Client: What is the target, and where does the antibody sit on it?

Consultant: It is a HicB-like antitoxin domain protein from Pseudomonadota. The site spans strands, one face of a helix and neighbouring loops. All structures and effects here are computed predictions, not measurements.

Client: The target sequence is: MKYLIAIDPGTDDTAFGVVVPDLPGCFSAGDTVEEAIDNAHEAAKLWLETVIDDGGTVPSASPFSALQIKDDYKGWIWAVINVDLSDYPTKQSAY

The starting antibody Fv, numbered sequentially along each chain, is: VH: QVQLVQSGAEVKKPGASVKVSCKAFGYTFTSYLMHWVRQAPGQGLEWVGWIYADSGKTNYAQKFQGRVTMTRDTSISTAYMELSRLRSDDTAVYYCARNGKYFNALAIWGQGTMVTVSS VL: DIQMTQSPSSVSASVGDRVTIACRASESVNFSLNWYQQRPGKAPQLLIYAVSRLHSGVPSRFSGSGSGTDFTLTINSLQPEDFATYYCQQGLGLYLTFGGGTKLEIK

Computed backbone of the complex, before any changes:
């Protein structure tokens, strides 16, 4: 499952902050952009696994055009993470 | 200038419901989560859940699943938390709190609403 | 669910002392570890976010450190206004969890 992430580059004295817009409450950070992306992948995986464990619905990914118009992300860096849940125990029965 | 103003104290009997309001000022209400956190007298902080003001999507702590309902009215920048089937151990101060711009730290807190459940 | 354990539950100290408060998570929380100060009768206030970042207006005598599961709040040269209860909080994934709190009392 692919999701867009928005990365706040901050300043020299702040961490890189990351939001996953399609996963409300899924945030991460890092001291480098690479670390922030890796941490975002880990946070999104936990977020999605928890939704699956709770019997909820995995959110659909929004197109970039719907997200880029938000003023909240002006000047931010955009990236894509791919969260592979194929190894996670599914709630689907053997039926 | 950014602030959260909550509704007044409530006294309820066991089995009743309570609905606490939280009005937001000085920021774009739909851009943030609104969290609810409670604190029983002399006890620590306990997270109840959050609502995303834009979509109305909610996420509740497992302890409160089935008893709590969070809603919002974007036209008046107000979030609500309703707790049903009240019991004496629900007596607490209930806070609304807004996350930071893009992190799960609770940067802005309401003044708290005391809910007392007694027969 | 990620459990947060704070220690000590209370500490007595004097103005000018250095105090260290520990917070342990049952599993890794990465950078999603925050600290709050609550003065008696007041709402909590954010102190530190993302492990070590001071919230706006927080004095530099406060510092946070740690990684993974083990985190520390340090207060250097205690002031009278620092006598309060302190909470850690994790926010990784869907659920937030607070530590049990550490009450800092004047000696």

How do they meet?

Consultant: VH Trp50 and Tyr52 rest on target Pro24, while the third VH loop reaches target Gly25, Phe27 and Trp76. VL Leu92, Leu94 and Tyr95 line the target helix, and VL Arg53 forms a salt bridge with target Asp31. This design is our template until a mutant improves on it.

Client: Does changing VH asparagine 104 to isoleucine favour or disfavour binding?

Consultant: It is predicted to disfavour binding. Asn104 hydrogen-bonds to the backbone of target Gly25 and lies against Phe27, whereas the mutant cannot be placed reliably. Isoleucine's side chain cannot make that bond, which may be the cost.

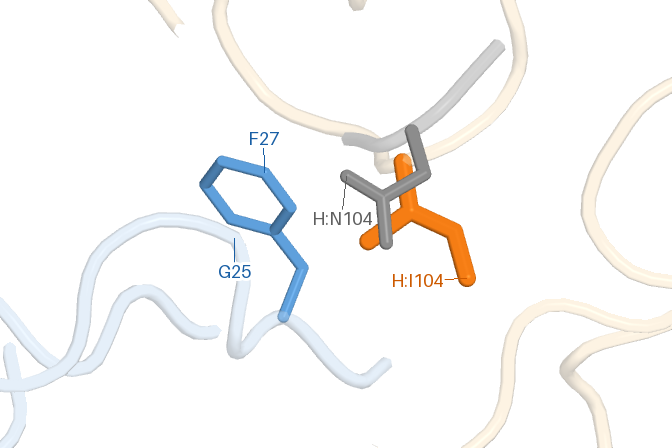
VH asparagine 104 to isoleucine, with the old side chain gray, the new one orange, and target Gly25 and Phe27 blue. Dashes in these pictures mark polar contacts in a single prediction; the text goes by what most predictions agree on, which may be fewer bonds.

Client: Gain, loss or no change from VH leucine 33 to tyrosine, VH tyrosine 102 to asparagine and VL arginine 53 to leucine?

Consultant: A predicted loss. In the template, VH Leu33 grazes target Pro24, Gly25 and Phe27, VH Tyr102 rests on target Trp76, and VL Arg53 meets target Ala15 and Asp31. Removing a ring and a salt bridge could both hurt, but the mutant's placement is uncertain and the blame cannot be divided.

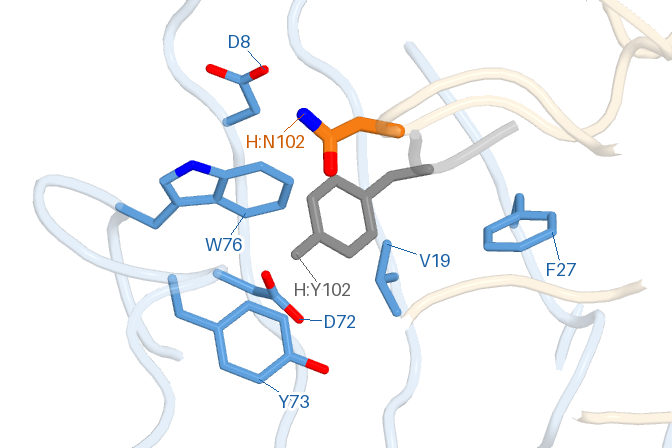
VH tyrosine 102 to asparagine, overlaid on the template's pose near target Asp8, Phe27 and Trp76.

Client: What happens to binding with VH phenylalanine 103 to threonine?

Consultant: Predicted binding stays about level, and the template stands. Either residue only brushes target Phe27, so the ring seems to contribute little.

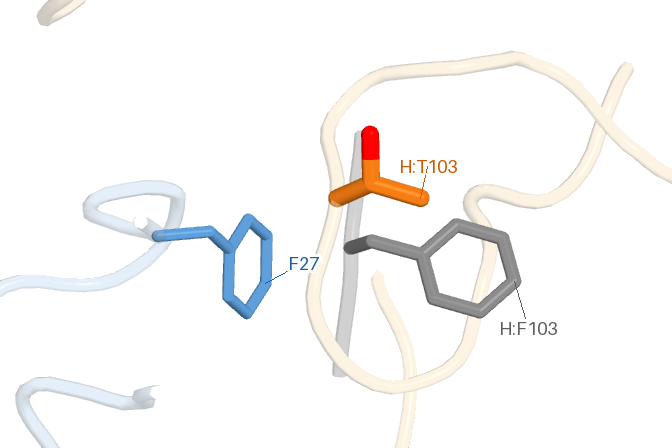
VH phenylalanine 103 to threonine, beside target Phe27.

Client: Comment on whether VH tyrosine 102 to tryptophan favours or disfavours binding.

Consultant: It favours predicted binding and enters the template. Tyrosine rests on target Trp76. Tryptophan keeps that contact, adds packing against target Asp8, Gly17 and Ala29, and hydrogen-bonds to Asp8. Its larger ring system probably covers the strands better, where small residues leave room, while offering an NH to the acid.

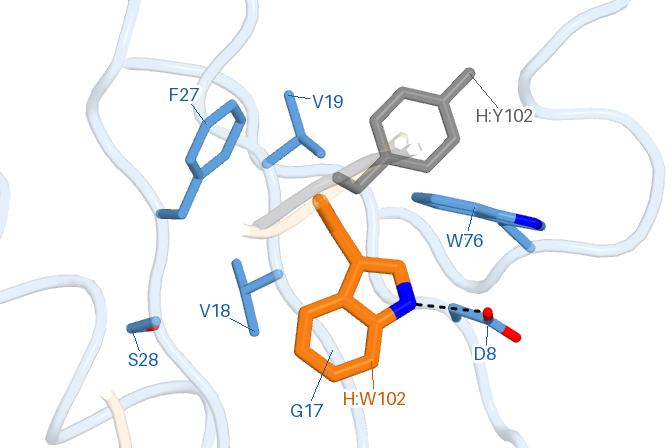
VH tyrosine 102 to tryptophan, among target Asp8, Gly17, Phe27 and Trp76.

Client: Gain, loss or no change from VH tryptophan 102 to valine?

Consultant: A large predicted loss, with no dependable bound arrangement. Valine is presumably too short to span target Asp8, Gly17, Ala29 and Trp76, and its side chain has no donor for Asp8.

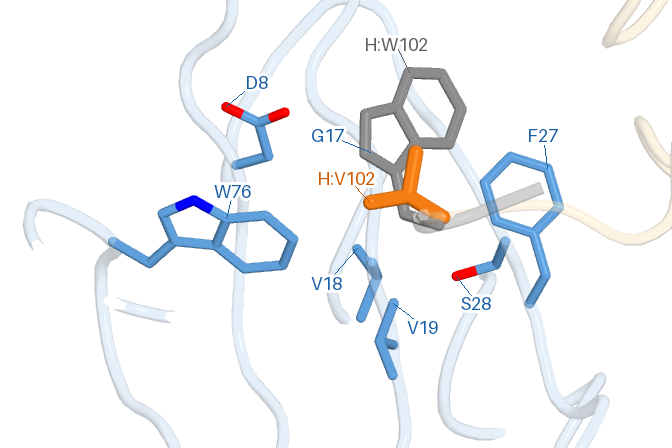
VH tryptophan 102 to valine, among target Asp8, Gly17 and Trp76.

Client: What happens with VH serine 31 to tyrosine, VH lysine 101 to arginine and VL leucine 94 to glutamate?

Consultant: Binding is expected to deteriorate. VH Ser31 hydrogen-bonds to target Asp72, VH Lys101 leans on target Trp76, and VL Leu94 lies against target Trp47 and Thr50. The new contacts are uncertain. A charge may suit that largely nonpolar helix patch poorly, but no change is tested alone.

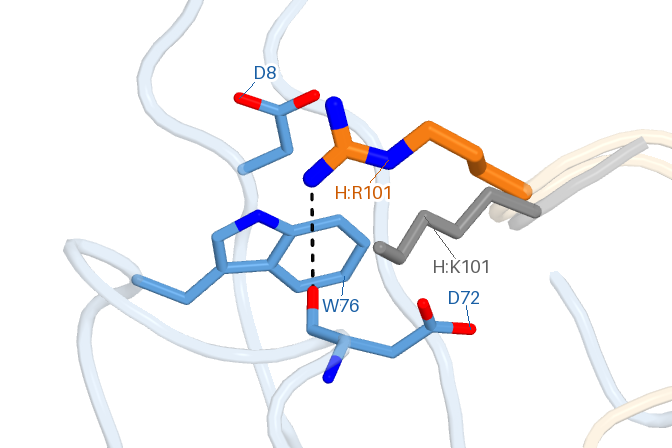
VH lysine 101 to arginine, near target Asp8, Asp72 and Trp76.

Client: Does VL phenylalanine 31 to methionine favour or disfavour binding?

Consultant: It is predicted to do neither. Phenylalanine covers target Ala29, Gly30 and Asp31. The flexible, nonpolar methionine still covers the first two, apparently an adequate substitute.

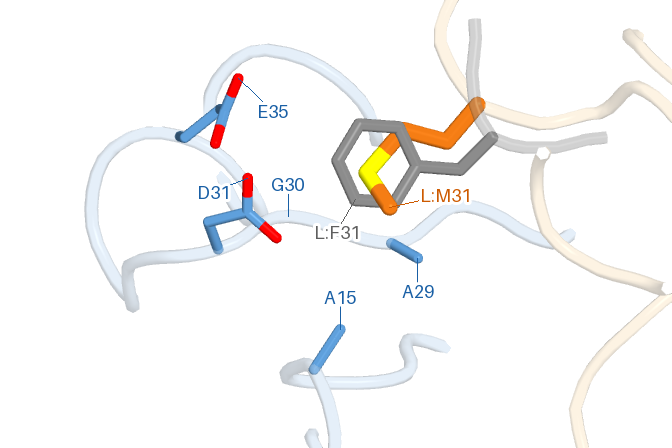
VL phenylalanine 31 to methionine, beside target Ala29, Gly30 and Asp31.

Client: Gain, loss or no change from VL phenylalanine 31 to histidine?

Consultant: Essentially no computed change, so phenylalanine stays. Histidine gives up the packing on target Ala29 through Asp31 and only skims Glu35 and Asn39, which suggests that this packing is dispensable.

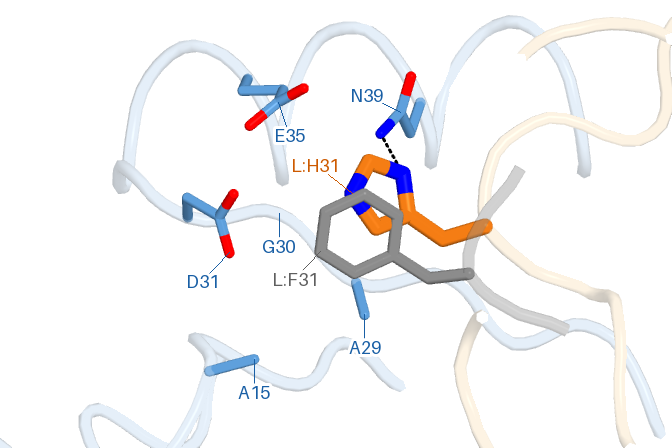
VL phenylalanine 31 to histidine, near target Ala29, Glu35 and Asn39.

Client: What happens when the binder carries VL arginine 53 to isoleucine?

Consultant: Modelled binding deteriorates. In this template arginine lies against target Thr14, while isoleucine scarcely reaches Ala15. A short, branched hydrocarbon may be a poor partner for this rather polar loop.

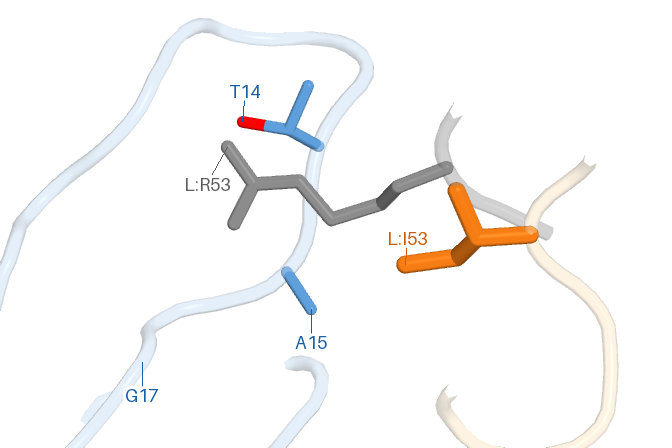
VL arginine 53 to isoleucine, beside target Thr14 and Ala15.

Client: Do VH leucine 33 to histidine, VH tyrosine 52 to phenylalanine and VL leucine 94 to isoleucine favour or disfavour binding?

Consultant: Together they strongly disfavour predicted binding. VH Leu33 grazes target Pro24 and Gly25, VH Tyr52 rests on that proline, and VL Leu94 meets target Trp47 and Thr50. Two changes look conservative, but without a trustworthy mutant pose, the contacts cannot explain the drop.

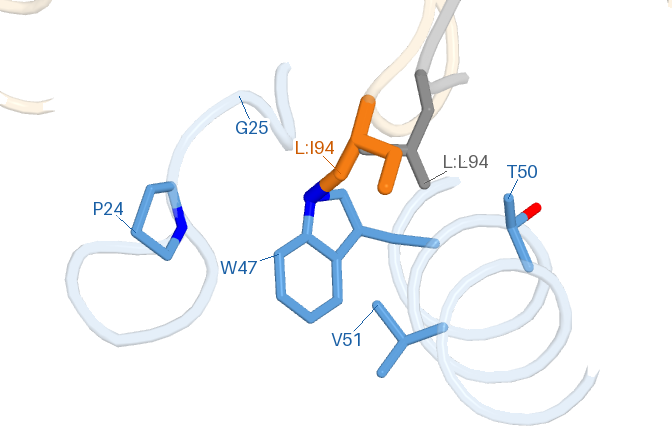
VL leucine 94 to isoleucine, near target Trp47, Thr50 and Val51.

Client: Gain, loss or no change from VH tyrosine 52 to leucine, VL leucine 92 to valine and VL tyrosine 95 to glutamine?

Consultant: A large computed loss. The original residues sit against target Pro24, Leu46 and Thr50 respectively, and the mutant finds no convincing fit. Shrinking all three side chains plausibly loosens packing on both loop and helix, though their shares are unknown.

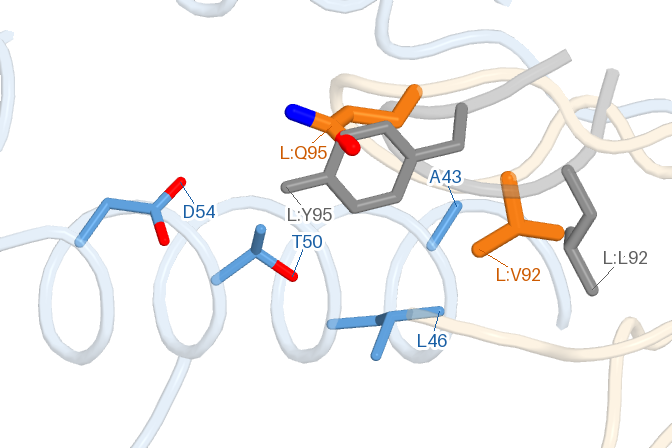
VL leucine 92 to valine and tyrosine 95 to glutamine, along target Ala43, Leu46, Thr50 and Asp54.

Client: What happens to binding with VH lysine 57 to tyrosine?

Consultant: Binding is predicted to improve, and this becomes the template. Both residues contact target Trp47, but an aromatic ring probably offers it a broader surface than a flexible lysine does. A salt bridge also appears between VH Asp54 and target Lys70 and may contribute.

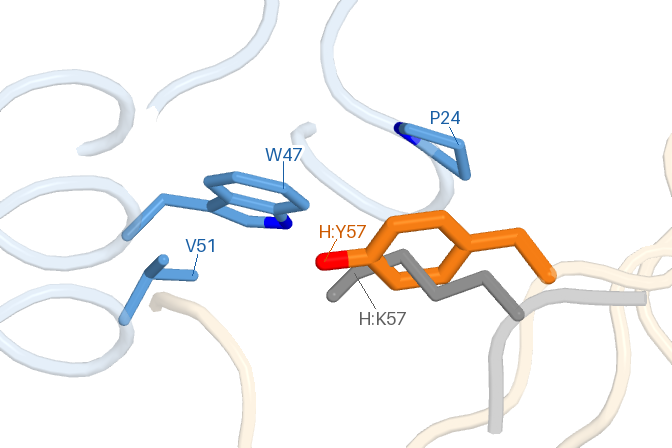
VH lysine 57 to tyrosine, near target Pro24, Trp47 and Val51.

Client: Comment on whether VH lysine 101 to tryptophan favours or disfavours binding.

Consultant: It disfavours modelled binding, so lysine stays. Tryptophan keeps lysine's contact with target Trp76 and adds Asp72 and Tyr73, but neighbouring VH Trp102 loses its packing on target Asp8. Disturbing that neighbour, or removing a positive charge near acidic residues, may outweigh the added surface.

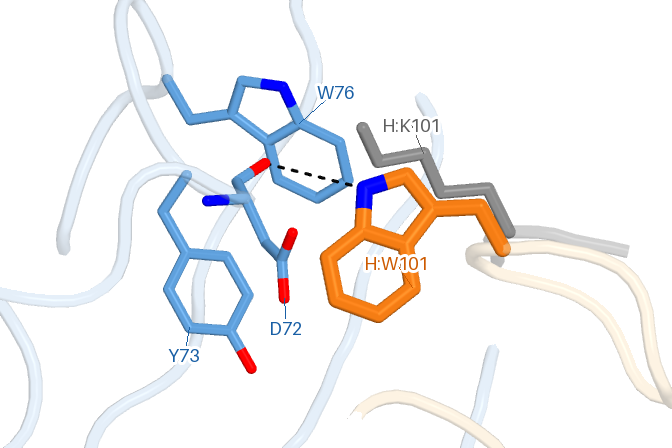
VH lysine 101 to tryptophan, beside target Asp72, Tyr73 and Trp76.

Client: Gain, loss or no change from VH phenylalanine 103 to threonine, VL phenylalanine 31 to serine and VL serine 32 to alanine?

Consultant: A predicted gain, and all three join the template. VH position 103 still brushes target Phe27, and VL position 32 has no lasting contact either way. VL Phe31 covers target Ala29, Gly30, Glu35 and Asn39, whereas serine only skims Ala29 and Asn39. Meanwhile VL Asn30 gains packing on target Asn39. The loop may settle better with less bulk, but the credit belongs to the combination.

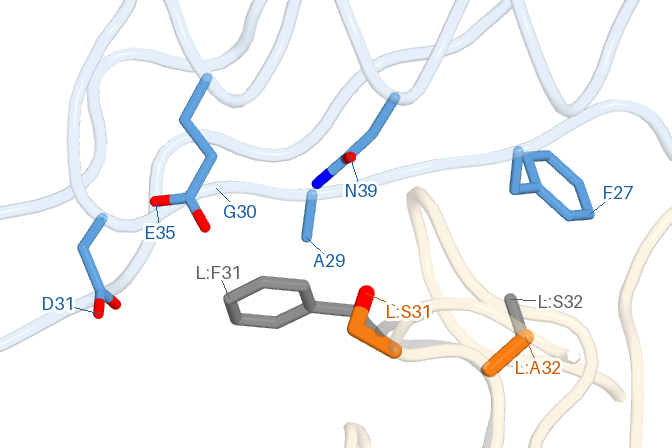
VL phenylalanine 31 to serine and serine 32 to alanine, near target Ala29, Glu35 and Asn39.

Client: What happens on returning VH tryptophan 102 to tyrosine?

Consultant: Predicted binding deteriorates sharply. Tryptophan here covers target Asp8, Ala15, Gly17 and Ala29; tyrosine loses both alanines and picks up Trp76. VL Asn30 also loses its packing on target Asn39. A new hydrogen bond from VH Gln62 to target Asp54 and contact between VH Lys101 and target Trp76 do not compensate. Again, tryptophan's reach seems to matter.

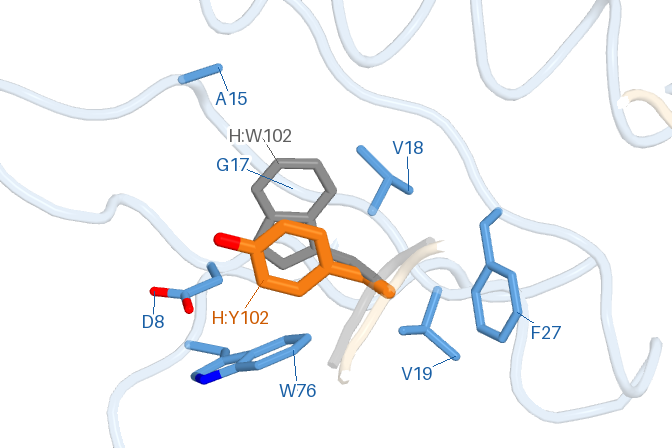
VH tryptophan 102 to tyrosine, among target Asp8, Ala15, Gly17 and Trp76.

Client: Does VH asparagine 104 to tyrosine favour or disfavour binding?

Consultant: It is expected to disfavour binding. Tyrosine retains the hydrogen bond to the target Gly25 backbone and the Phe27 contact, and adds packing on Gly25, while VH Lys101 reaches target Trp76. However, VL Asn30 and Leu92 lose their packing on target Asn39 and Ala43 respectively. The extra bulk may nudge VL away from the helix.

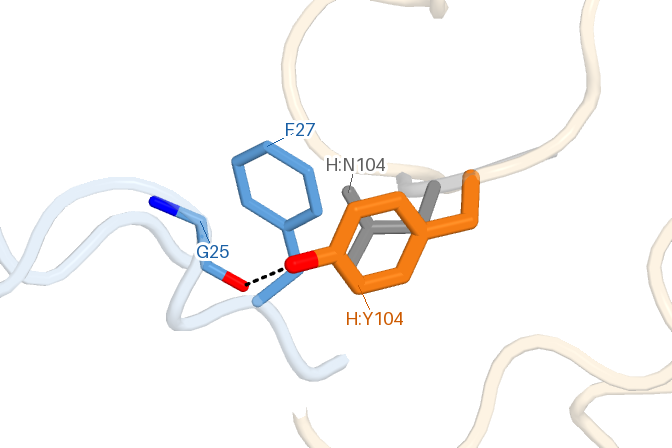
VH asparagine 104 to tyrosine, beside target Gly25 and Phe27.

Client: Gain, loss or no change from VH tyrosine 57 to leucine, VH threonine 103 to leucine and VL serine 31 to aspartate?

Consultant: A large predicted loss. VH position 57 trades target Trp47 for Pro24, VH position 103 still grazes target Phe27, and VH Lys101 gains target Trp76. The VL aspartate skims target Ala29 and Asn39 as serine does, plus Gly30. Losing the aromatic pairing or adding an acid near an acidic surface could be responsible, but neither is isolated.

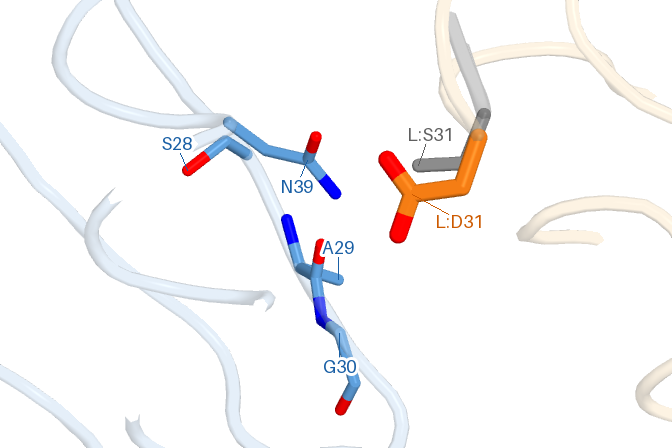
VL serine 31 to aspartate, near target Ala29, Gly30 and Asn39.

Client: What happens to binding with VL arginine 53 to histidine?

Consultant: Computed binding stays about level, so arginine remains. Histidine gives up the salt bridge to target Asp31 but keeps Ala15, adds Thr14 and hydrogen-bonds to the Asp13 backbone. One polar interaction seems to replace another, an option isoleucine lacks.

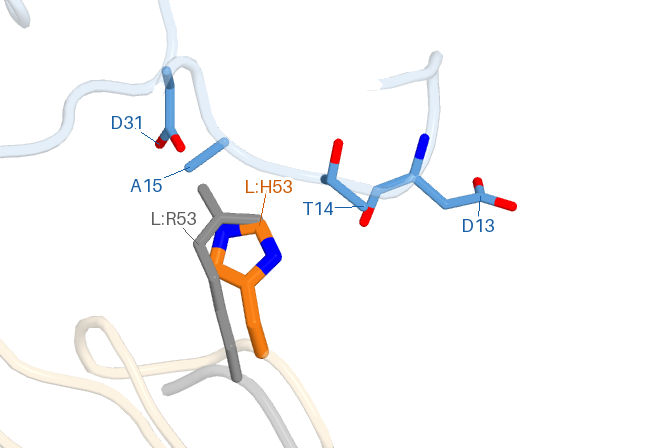
VL arginine 53 to histidine, near target Asp13, Thr14, Ala15 and Asp31.

Client: Which design is best overall?

Consultant: The one carrying VH Tyr57, Trp102 and Thr103 with VL Ser31 and Ala32. Its predicted binding is far better than the starting design's, and its interface is modelled with confidence.

Its sequence is: VH: QVQLVQSGAEVKKPGASVKVSCKAFGYTFTSYLMHWVRQAPGQGLEWVGWIYADSGYTNYAQKFQGRVTMTRDTSISTAYMELSRLRSDDTAVYYCARNGKWTNALAIWGQGTMVTVSS VL: DIQMTQSPSSVSASVGDRVTIACRASESVNSALNWYQQRPGKAPQLLIYAVSRLHSGVPSRFSGSGSGTDFTLTINSLQPEDFATYYCQQGLGLYLTFGGGTKLEIK

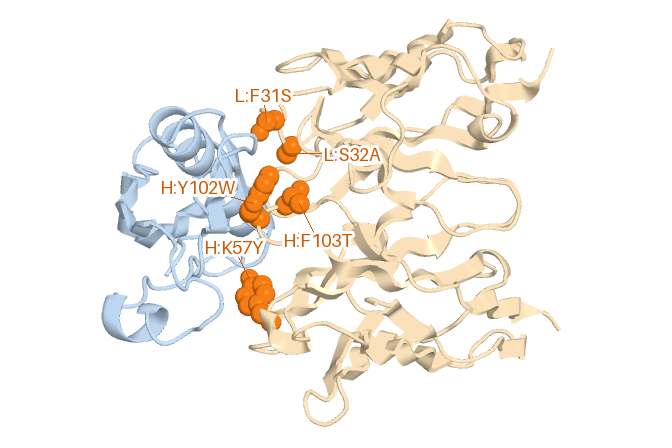
The final complex, with the target pale blue, the binder pale orange and side chains that differ from the start as orange spheres.

Client: So what does this target want from a binder?

Consultant: Most clearly, the predictions favour tryptophan at VH 102 across the target's strands, tyrosine at VH 57 against target Trp47, and a compact hydrogen-bonding asparagine at VH 104 beside target Gly25. They prefer lysine to tryptophan at VH 101, which in the final design forms a salt bridge with target Asp8. At VL 53 they favour a polar partner, arginine or histidine.

The model also keeps aromatic VH Trp50 and Tyr52 on target Pro24, and VL Leu92, Leu94 and Tyr95 along the helix. Polar links run from VH Ser31 to target Asp72, VH Asp54 to target Lys70, and VL Asn30 to target Asn39 and Glu42. None of these positions is changed alone, so their individual needs are less certain. VH 103 and VL 31 tolerate substitution, and small residues there do well together with VL Ala32.

The predictions argue against shrinking VH 102, putting bulky rings at VH 101 or 104, and using pure hydrocarbon side chains at VH 104 or VL 53. More tentatively, they argue against disturbing the packing on target Pro24 and the helix at once.